Designing a nanobody against a BolA family protein

A tyrosine stands on a helix in the middle of this site, with an arginine and a lysine farther along the helix and loops nearby. The target is a BolA family transcriptional regulator from an Omnitrophica bacterium, possibly one domain of it, and the binder is a nanobody. All structures and binding outcomes here are computed, and none has been tested by experiment.

Target sequence: MLSKDKIEEILYQSINVDRLVIMDDSAKHTGHAESVKSGGGHFAIHIVSDDFIGKTRVQRHKMIYTVLNDYMGQDIHALAIKAQTMAELEQK

Starting nanobody: QVQLQESGGGLVQPGGSLRLSCAASGSIFSIGLMGWYRQPPGKQREWVATILDPDDTEYADSVKGRFAISRDNAKNTVYLQMNDLKPEDTAVYYCNAFYGGTDSWGQGTQVTVSS

Modelled complex:
Amino acid sequence: MLSKDKIEEILYQSINVDRLVIMDDSAKHTGHAESVKSGGGHFAIHIVSDDFIGKTRVQRHKMIYTVLNDYMGQDIHALAIKAQTMAELEQK
Amino acid sequence: QVQLQESGGGLVQPGGSLRLSCAASGSIFSIGLMGWYRQPPGKQREWVATILDPDDTEYADSVKGRFAISRDNAKNTVYLQMNDLKPEDTAVYYCNAFYGGTDSWGQGTQVTVSS
Repeated sequence: MLSKDKIEEILYQSINVDRLVIMDDSAKHTGHAESVKSGGGHFAIHIVSDDFIGKTRVQRHKMIYTVLNDYMGQDIHALAIKAQTMAELEQK
Repeated sequence: QVQLQESGGGLVQPGGSLRLSCAASGSIFSIGLMGWYRQPPGKQREWVATILDPDDTEYADSVKGRFAISRDNAKNTVYLQMNDLKPEDTAVYYCNAFYGGTDSWGQGTQVTVSS
């Protein structure tokens, strides 16, 4: 069973993370009308890293997908990603 | 293993519209990063659009405001609605899925914009 704490650990091991917030949204999608799509998690990730400098949004998503590849499908069914550099975070 | 089938290409006049479809294998559709690329005559394949998250999309500058990518999870299908088509949009359009650390491609569908 995959937890947000495990996802956090994996990301810190693979990416030089400046800020990381993970939300486990799986409980919000287990309503009665949606019981057919049970099992596996829905996670939202906000990650800030200068490893993203020079990379497009698509490339940044590919980086996260690659890092979490062993868990995609069976443990992770939906993944929402906001990937920024420190400079991008500070502009807002 | 990812299997992708494109459809909906054809010949269209400038200013016209086409809707491309890409059917993907069910188990891979929900976990793959899905998008569209194109290869114009005599040029390298270029990125067109990607669904980054269920409700977050990204487009090449050349197609912003004219093309729309969307998905229908019940049908395991990704769409590319192409409006205000121009001769420069003539290309073979490829559906793409990123899964397992690699890109997978469909066979391609020809779009020709010509008077």

Numbering runs sequentially along each chain rather than by an antibody scheme. Each round alters the best design so far, initially this starting nanobody.

Round 1. Is binding better after E58W in CDR2, or not? Prediction: It is far worse. The binder's E58 forms a salt bridge with the target's R57, and with tryptophan there the model cannot place the nanobody reliably. Losing the charge, adding a bulky ring, or both could be responsible. The glutamate stays.

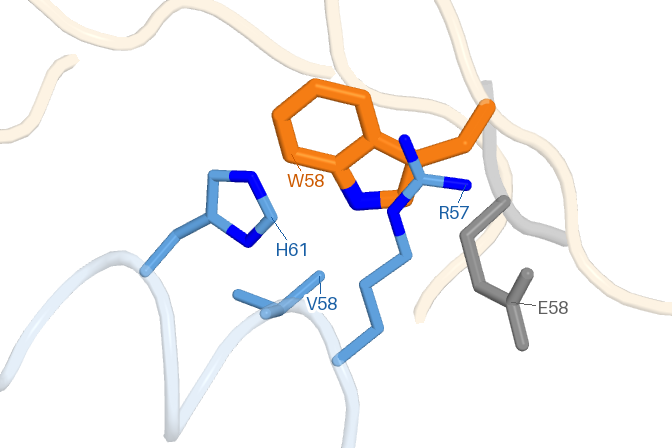
E58W near target residues R57, V58 and H61, with the old side chain gray, the new one orange and the target's residues blue. Dashes in these pictures mark polar contacts in a single prediction; the text counts only contacts that most of the models share.

Round 2. How do L33W in CDR1 and L52N in CDR2 together affect recognition of the target? Prediction: Recognition suffers badly. The binder's L33 rests against target H61 and Y65, and its L52 against target R57, V58 and H61. The variant has no dependable binding arrangement. Tryptophan may crowd one spot while polar asparagine covers the other poorly, but their effects cannot be separated. Both leucines remain.

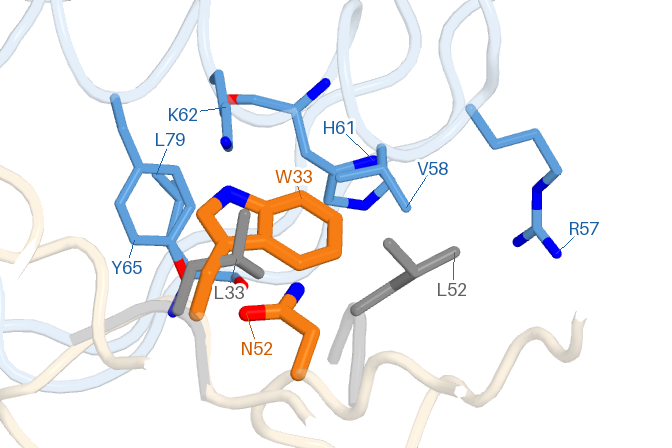
L33W and L52N laid onto the earlier design's pose, near target R57, V58, H61 and Y65.

Round 3. Does D56G in CDR2 reduce the binder's affinity for the target? Prediction: Yes, affinity seems to decrease. The aspartate makes a salt bridge with target R57, whereas glycine only grazes it. The binder's P54 gains contact with target A80 and its E58 with target R57 and V58, while its I31 leaves target G73. These shifts apparently fail to make up for the missing charge pair, and D56 is kept.

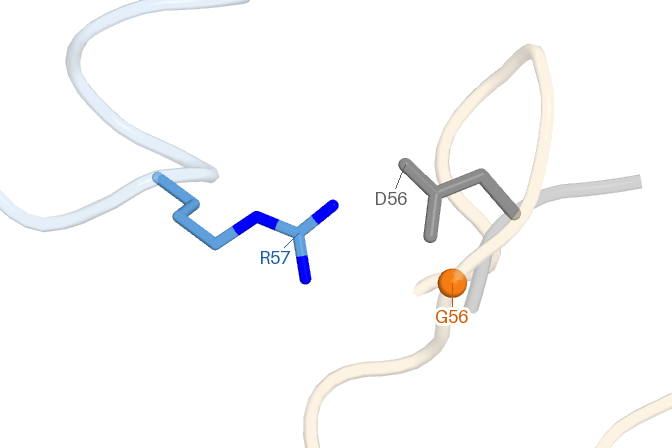
D56G beside target R57.

Round 4. Which direction does affinity move with L52F in CDR2? Prediction: Upward. Phenylalanine meets the same target residues as leucine, R57, V58 and H61, and its broad ring plausibly covers them more fully. Next door, the binder's D53 moves from target A80 to A78 and L79, hydrogen bonding to the L79 backbone. The binder's framework W47 loses contact with target V58, and its E58 loses the salt bridge to R57. That bridge thus looks dispensable here and may not explain round 1 by itself. L52F is carried forward.

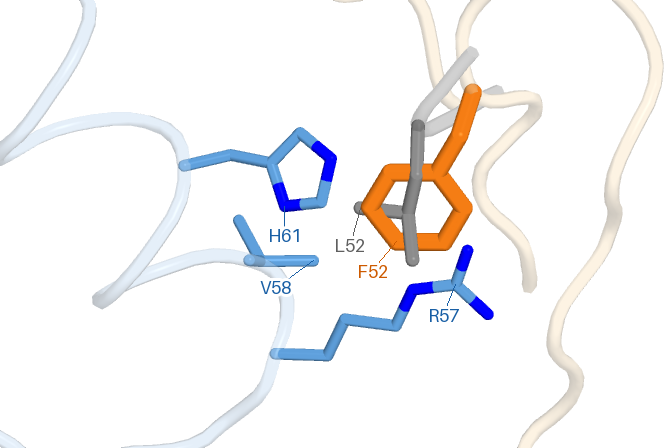
L52F with target R57, V58 and H61.

Round 5. Is F52I in CDR2 likely to strengthen binding? Prediction: No, it probably weakens it greatly. Without the ring against target R57, V58 and H61, no convincing complex emerges. Since leucine works at this position, being smaller or nonaromatic is an incomplete explanation. Isoleucine branches close to the backbone, which may be the wrong shape for this spot. F52 stays.

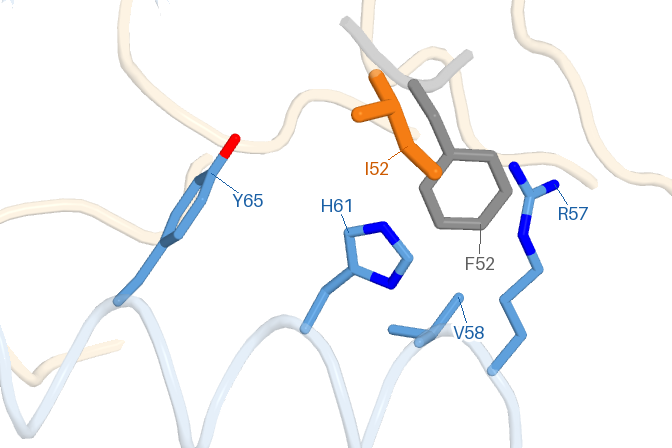
F52I near target R57, V58, H61 and Y65.

Round 6. Is binding better after G100Q in CDR3, or not? Prediction: Not better; it is essentially unchanged. The starting design's backbone hydrogen bond from this glycine to target N69 has by now faded to a light touch. Glutamine offers an amide that could pair with N69, but it too only brushes that residue. The substitution is not kept.

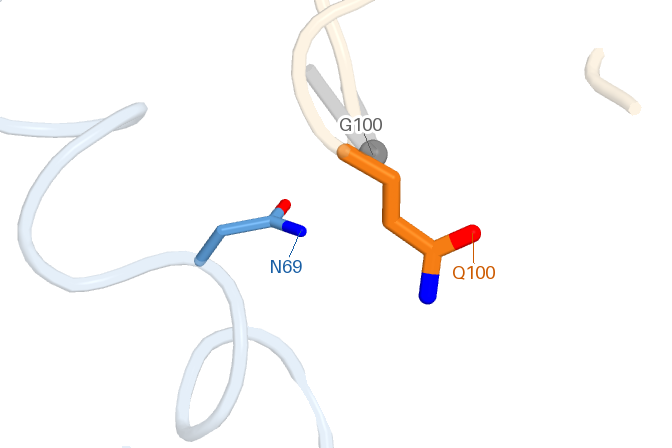
G100Q beside target N69.

Round 7. What effect does I28T in CDR1 have on recognition? Prediction: Recognition looks essentially the same. Neither isoleucine nor threonine keeps a lasting contact with the target, so making the position more polar probably has little to act on. I28 remains.

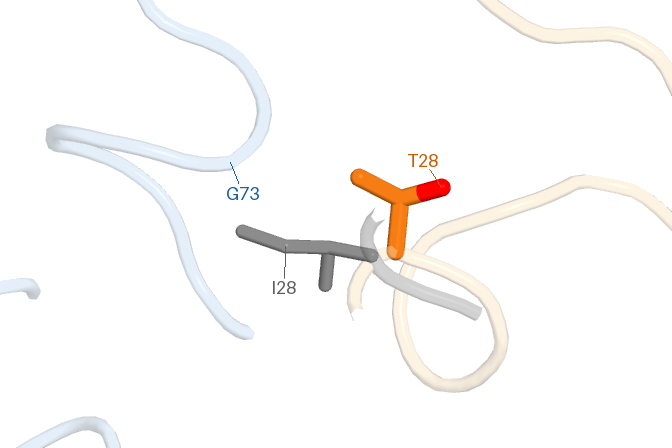
I28T with target G73.

Round 8. Does Y99F in CDR3 reduce affinity? Prediction: No, affinity seems steady. The tyrosine skims the target loop at M72 and G73. Phenylalanine, which lacks the hydroxyl, settles against M72, a natural partner for a nonpolar ring, yet the closer contact brings no clear benefit. The design keeps Y99.

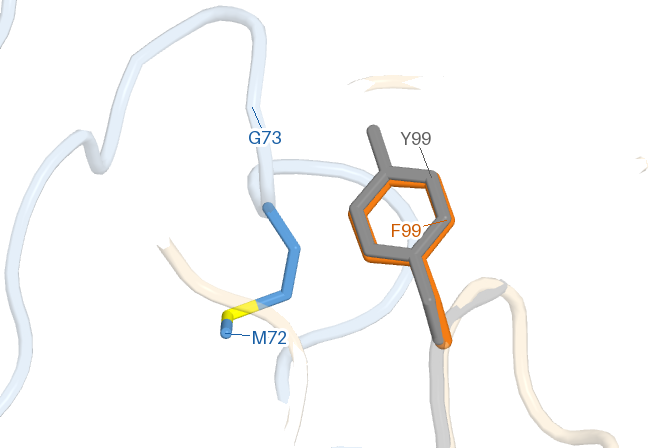
Y99F beside target M72 and G73.

Round 9. Which way does affinity move with F98D and G100D, both in CDR3? Prediction: Sharply downward. The binder's F98 lies against target K62 and Y65, while its G100 is only just in reach of target N69. With two aspartates, the model finds no trustworthy fit. A nearby lysine might seem to invite negative charge, but the pair removes an aromatic surface and adds groups that are costly to bury. Either substitution could be at fault, and both are dropped.

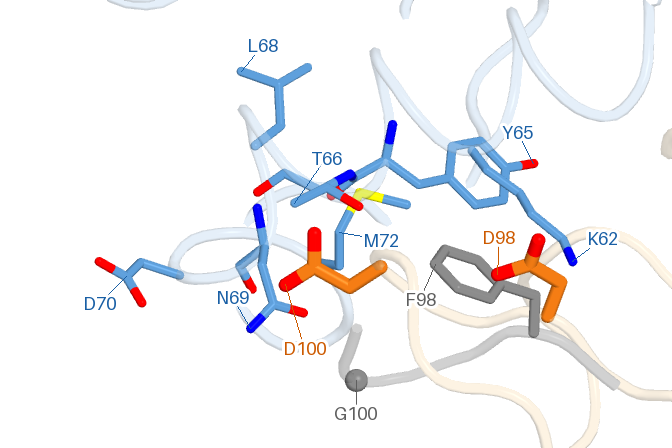
F98D and G100D laid onto the earlier design's pose, near target K62, Y65, N69 and D70.

Round 10. Are D56M in CDR2 and F98K in CDR3 likely to strengthen binding together? Prediction: No, they probably weaken it severely, and the nanobody's placement becomes uncertain. Methionine cannot reproduce the salt bridge to target R57. Lysine replaces the ring that lay on target K62 and Y65, and may be repelled by K62. Round 3 suggests that losing D56 has a cost, but the share due to F98K is unknown. Neither is adopted.

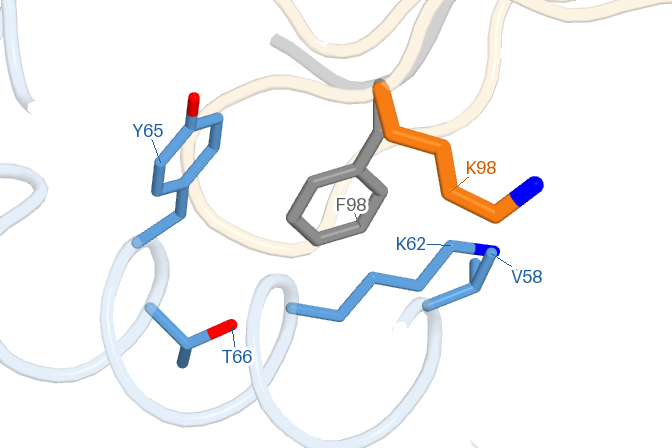
F98K laid onto the earlier design's pose, near target V58, K62, Y65 and T66.

Round 11. Is binding better after G100N and G101F in CDR3, or not? Prediction: Better, yes. Both glycines make only glancing contact with target N69. The new N100 hydrogen bonds to it through both backbone and side chain, and F101 lies against target T66 and N69. The binder's W47 also regains contact with target V58. An amide partner and an added ring plausibly suit this polar stretch of helix, although neither can be credited alone. Both are carried forward.

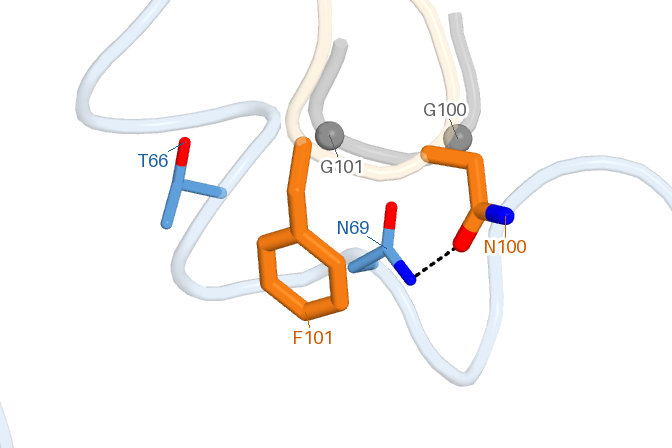
G100N and G101F with target T66 and N69.

Round 12. How does S30R in CDR1 affect recognition? Prediction: Recognition looks much the same. Serine sits at the fringe of target H77, and the longer, positively charged arginine engages it no more closely. Elsewhere, the binder's D56 nestles against target R57, with no evident advantage. S30 stays.

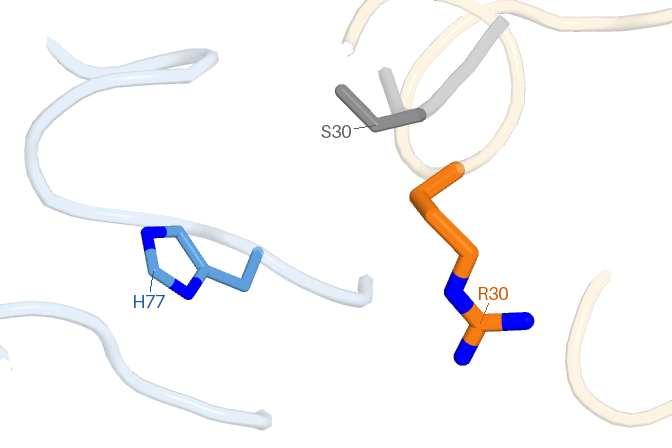
S30R beside target H77.

Round 13. Does I28V in CDR1 reduce affinity? Prediction: No, it seems to hold steady. Valine is a slightly shorter version of isoleucine, and neither touches the target consistently. As with threonine in round 7, the position appears tolerant, and I28 is retained.

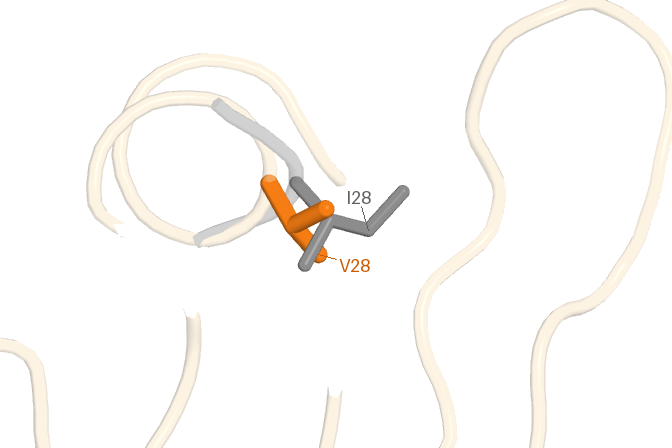
I28V, with no target residue close enough to be drawn.

Round 14. Which direction does affinity move with F52I in CDR2, now that N100 and F101 are present? Prediction: Steeply downward. Once again, exchanging the ring on target R57, V58 and H61 for isoleucine leaves no reliable docking. The added CDR3 contacts do not compensate, which supports the inference that shape at this position matters to the whole interface. F52 is kept.

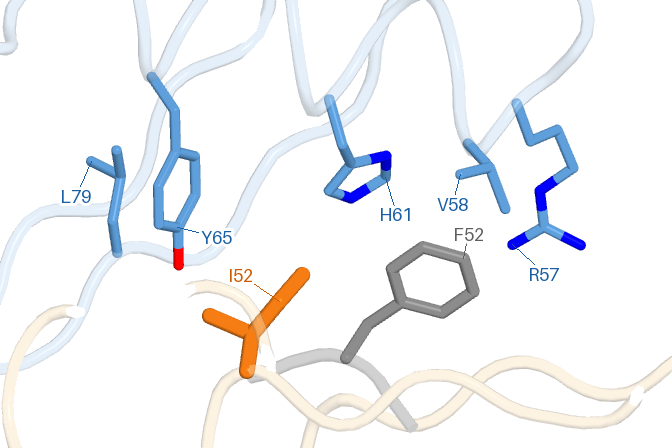
F52I near target R57, V58, H61, Y65 and L79.

Round 15. Is G32L in CDR1 likely to strengthen binding? Prediction: Yes, likely. Leucine, like glycine, hardly reaches target Y65, and the changes appear in its neighbors. The binder's S30 gains a hydrogen bond to the backbone of target H77. Its I31 forms a backbone hydrogen bond to target Y65 and meets I76 while leaving G73. The contact between binder W47 and target V58 is lost, as is the hydrogen bond from binder D53 to target L79. Replacing a flexible glycine may steady CDR1 in a more suitable shape, an indirect effect. G32L is carried forward.

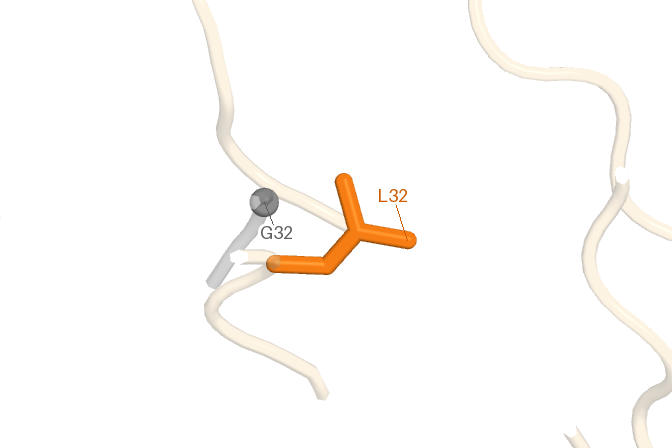
G32L, with no target residue near enough to be shown.

Round 16. Is binding better after Y99F in CDR3 in this setting, or not? Prediction: Not better; it is about the same. Y99 now both rests on target M72 and hydrogen bonds to its backbone. Phenylalanine gives up that bond but lies against M72 and G73. Meanwhile, the binder's I28 reaches target G73 and H77, and its I31 loses target L79. The gains and losses may roughly cancel, and Y99 stays.

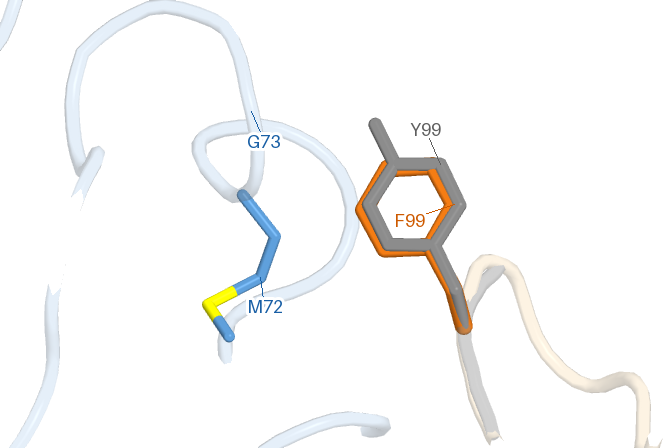
Y99F with target M72 and G73.

The best design overall comes from round 15 and carries G32L, L52F, G100N and G101F. It is predicted to bind far better than the starting nanobody, with a confidently modelled interface.

Final nanobody: QVQLQESGGGLVQPGGSLRLSCAASGSIFSILLMGWYRQPPGKQREWVATIFDPDDTEYADSVKGRFAISRDNAKNTVYLQMNDLKPEDTAVYYCNAFYNFTDSWGQGTQVTVSS

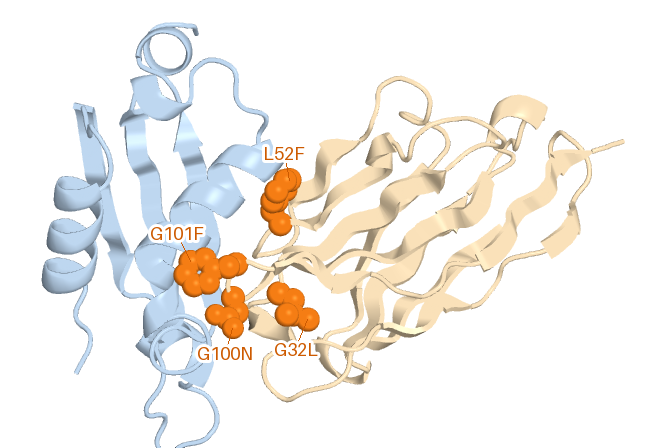
The whole final complex, with the target pale blue, the binder pale orange and the side chains that differ from the start as orange spheres.

Against this target, the predictions favor nonpolar coverage along the helix, supported by well-placed polar partners. At binder position 52, phenylalanine suits target R57, V58 and H61 better than leucine, and aspartate at 56 pairs with R57. The binder's L33 and F98 both meet target Y65, and its D103 forms a salt bridge with target K62, though none of these three is tested alone. Farther along, the predictions favor asparagine at 100 together with phenylalanine at 101, facing target T66 and N69.

At the target's loop and strand, binder I31 supplies a nonpolar side chain for M72 and I76 through L79, apparently helped by leucine at 32. Either tyrosine or phenylalanine serves at 99, and positions 28 and 30 tolerate the substitutions tried. The predictions argue against isoleucine at 52, tryptophan at 58 and glycine at 56. They also disfavor L33W combined with L52N, and both pairs that replace the ring at 98 with a charge.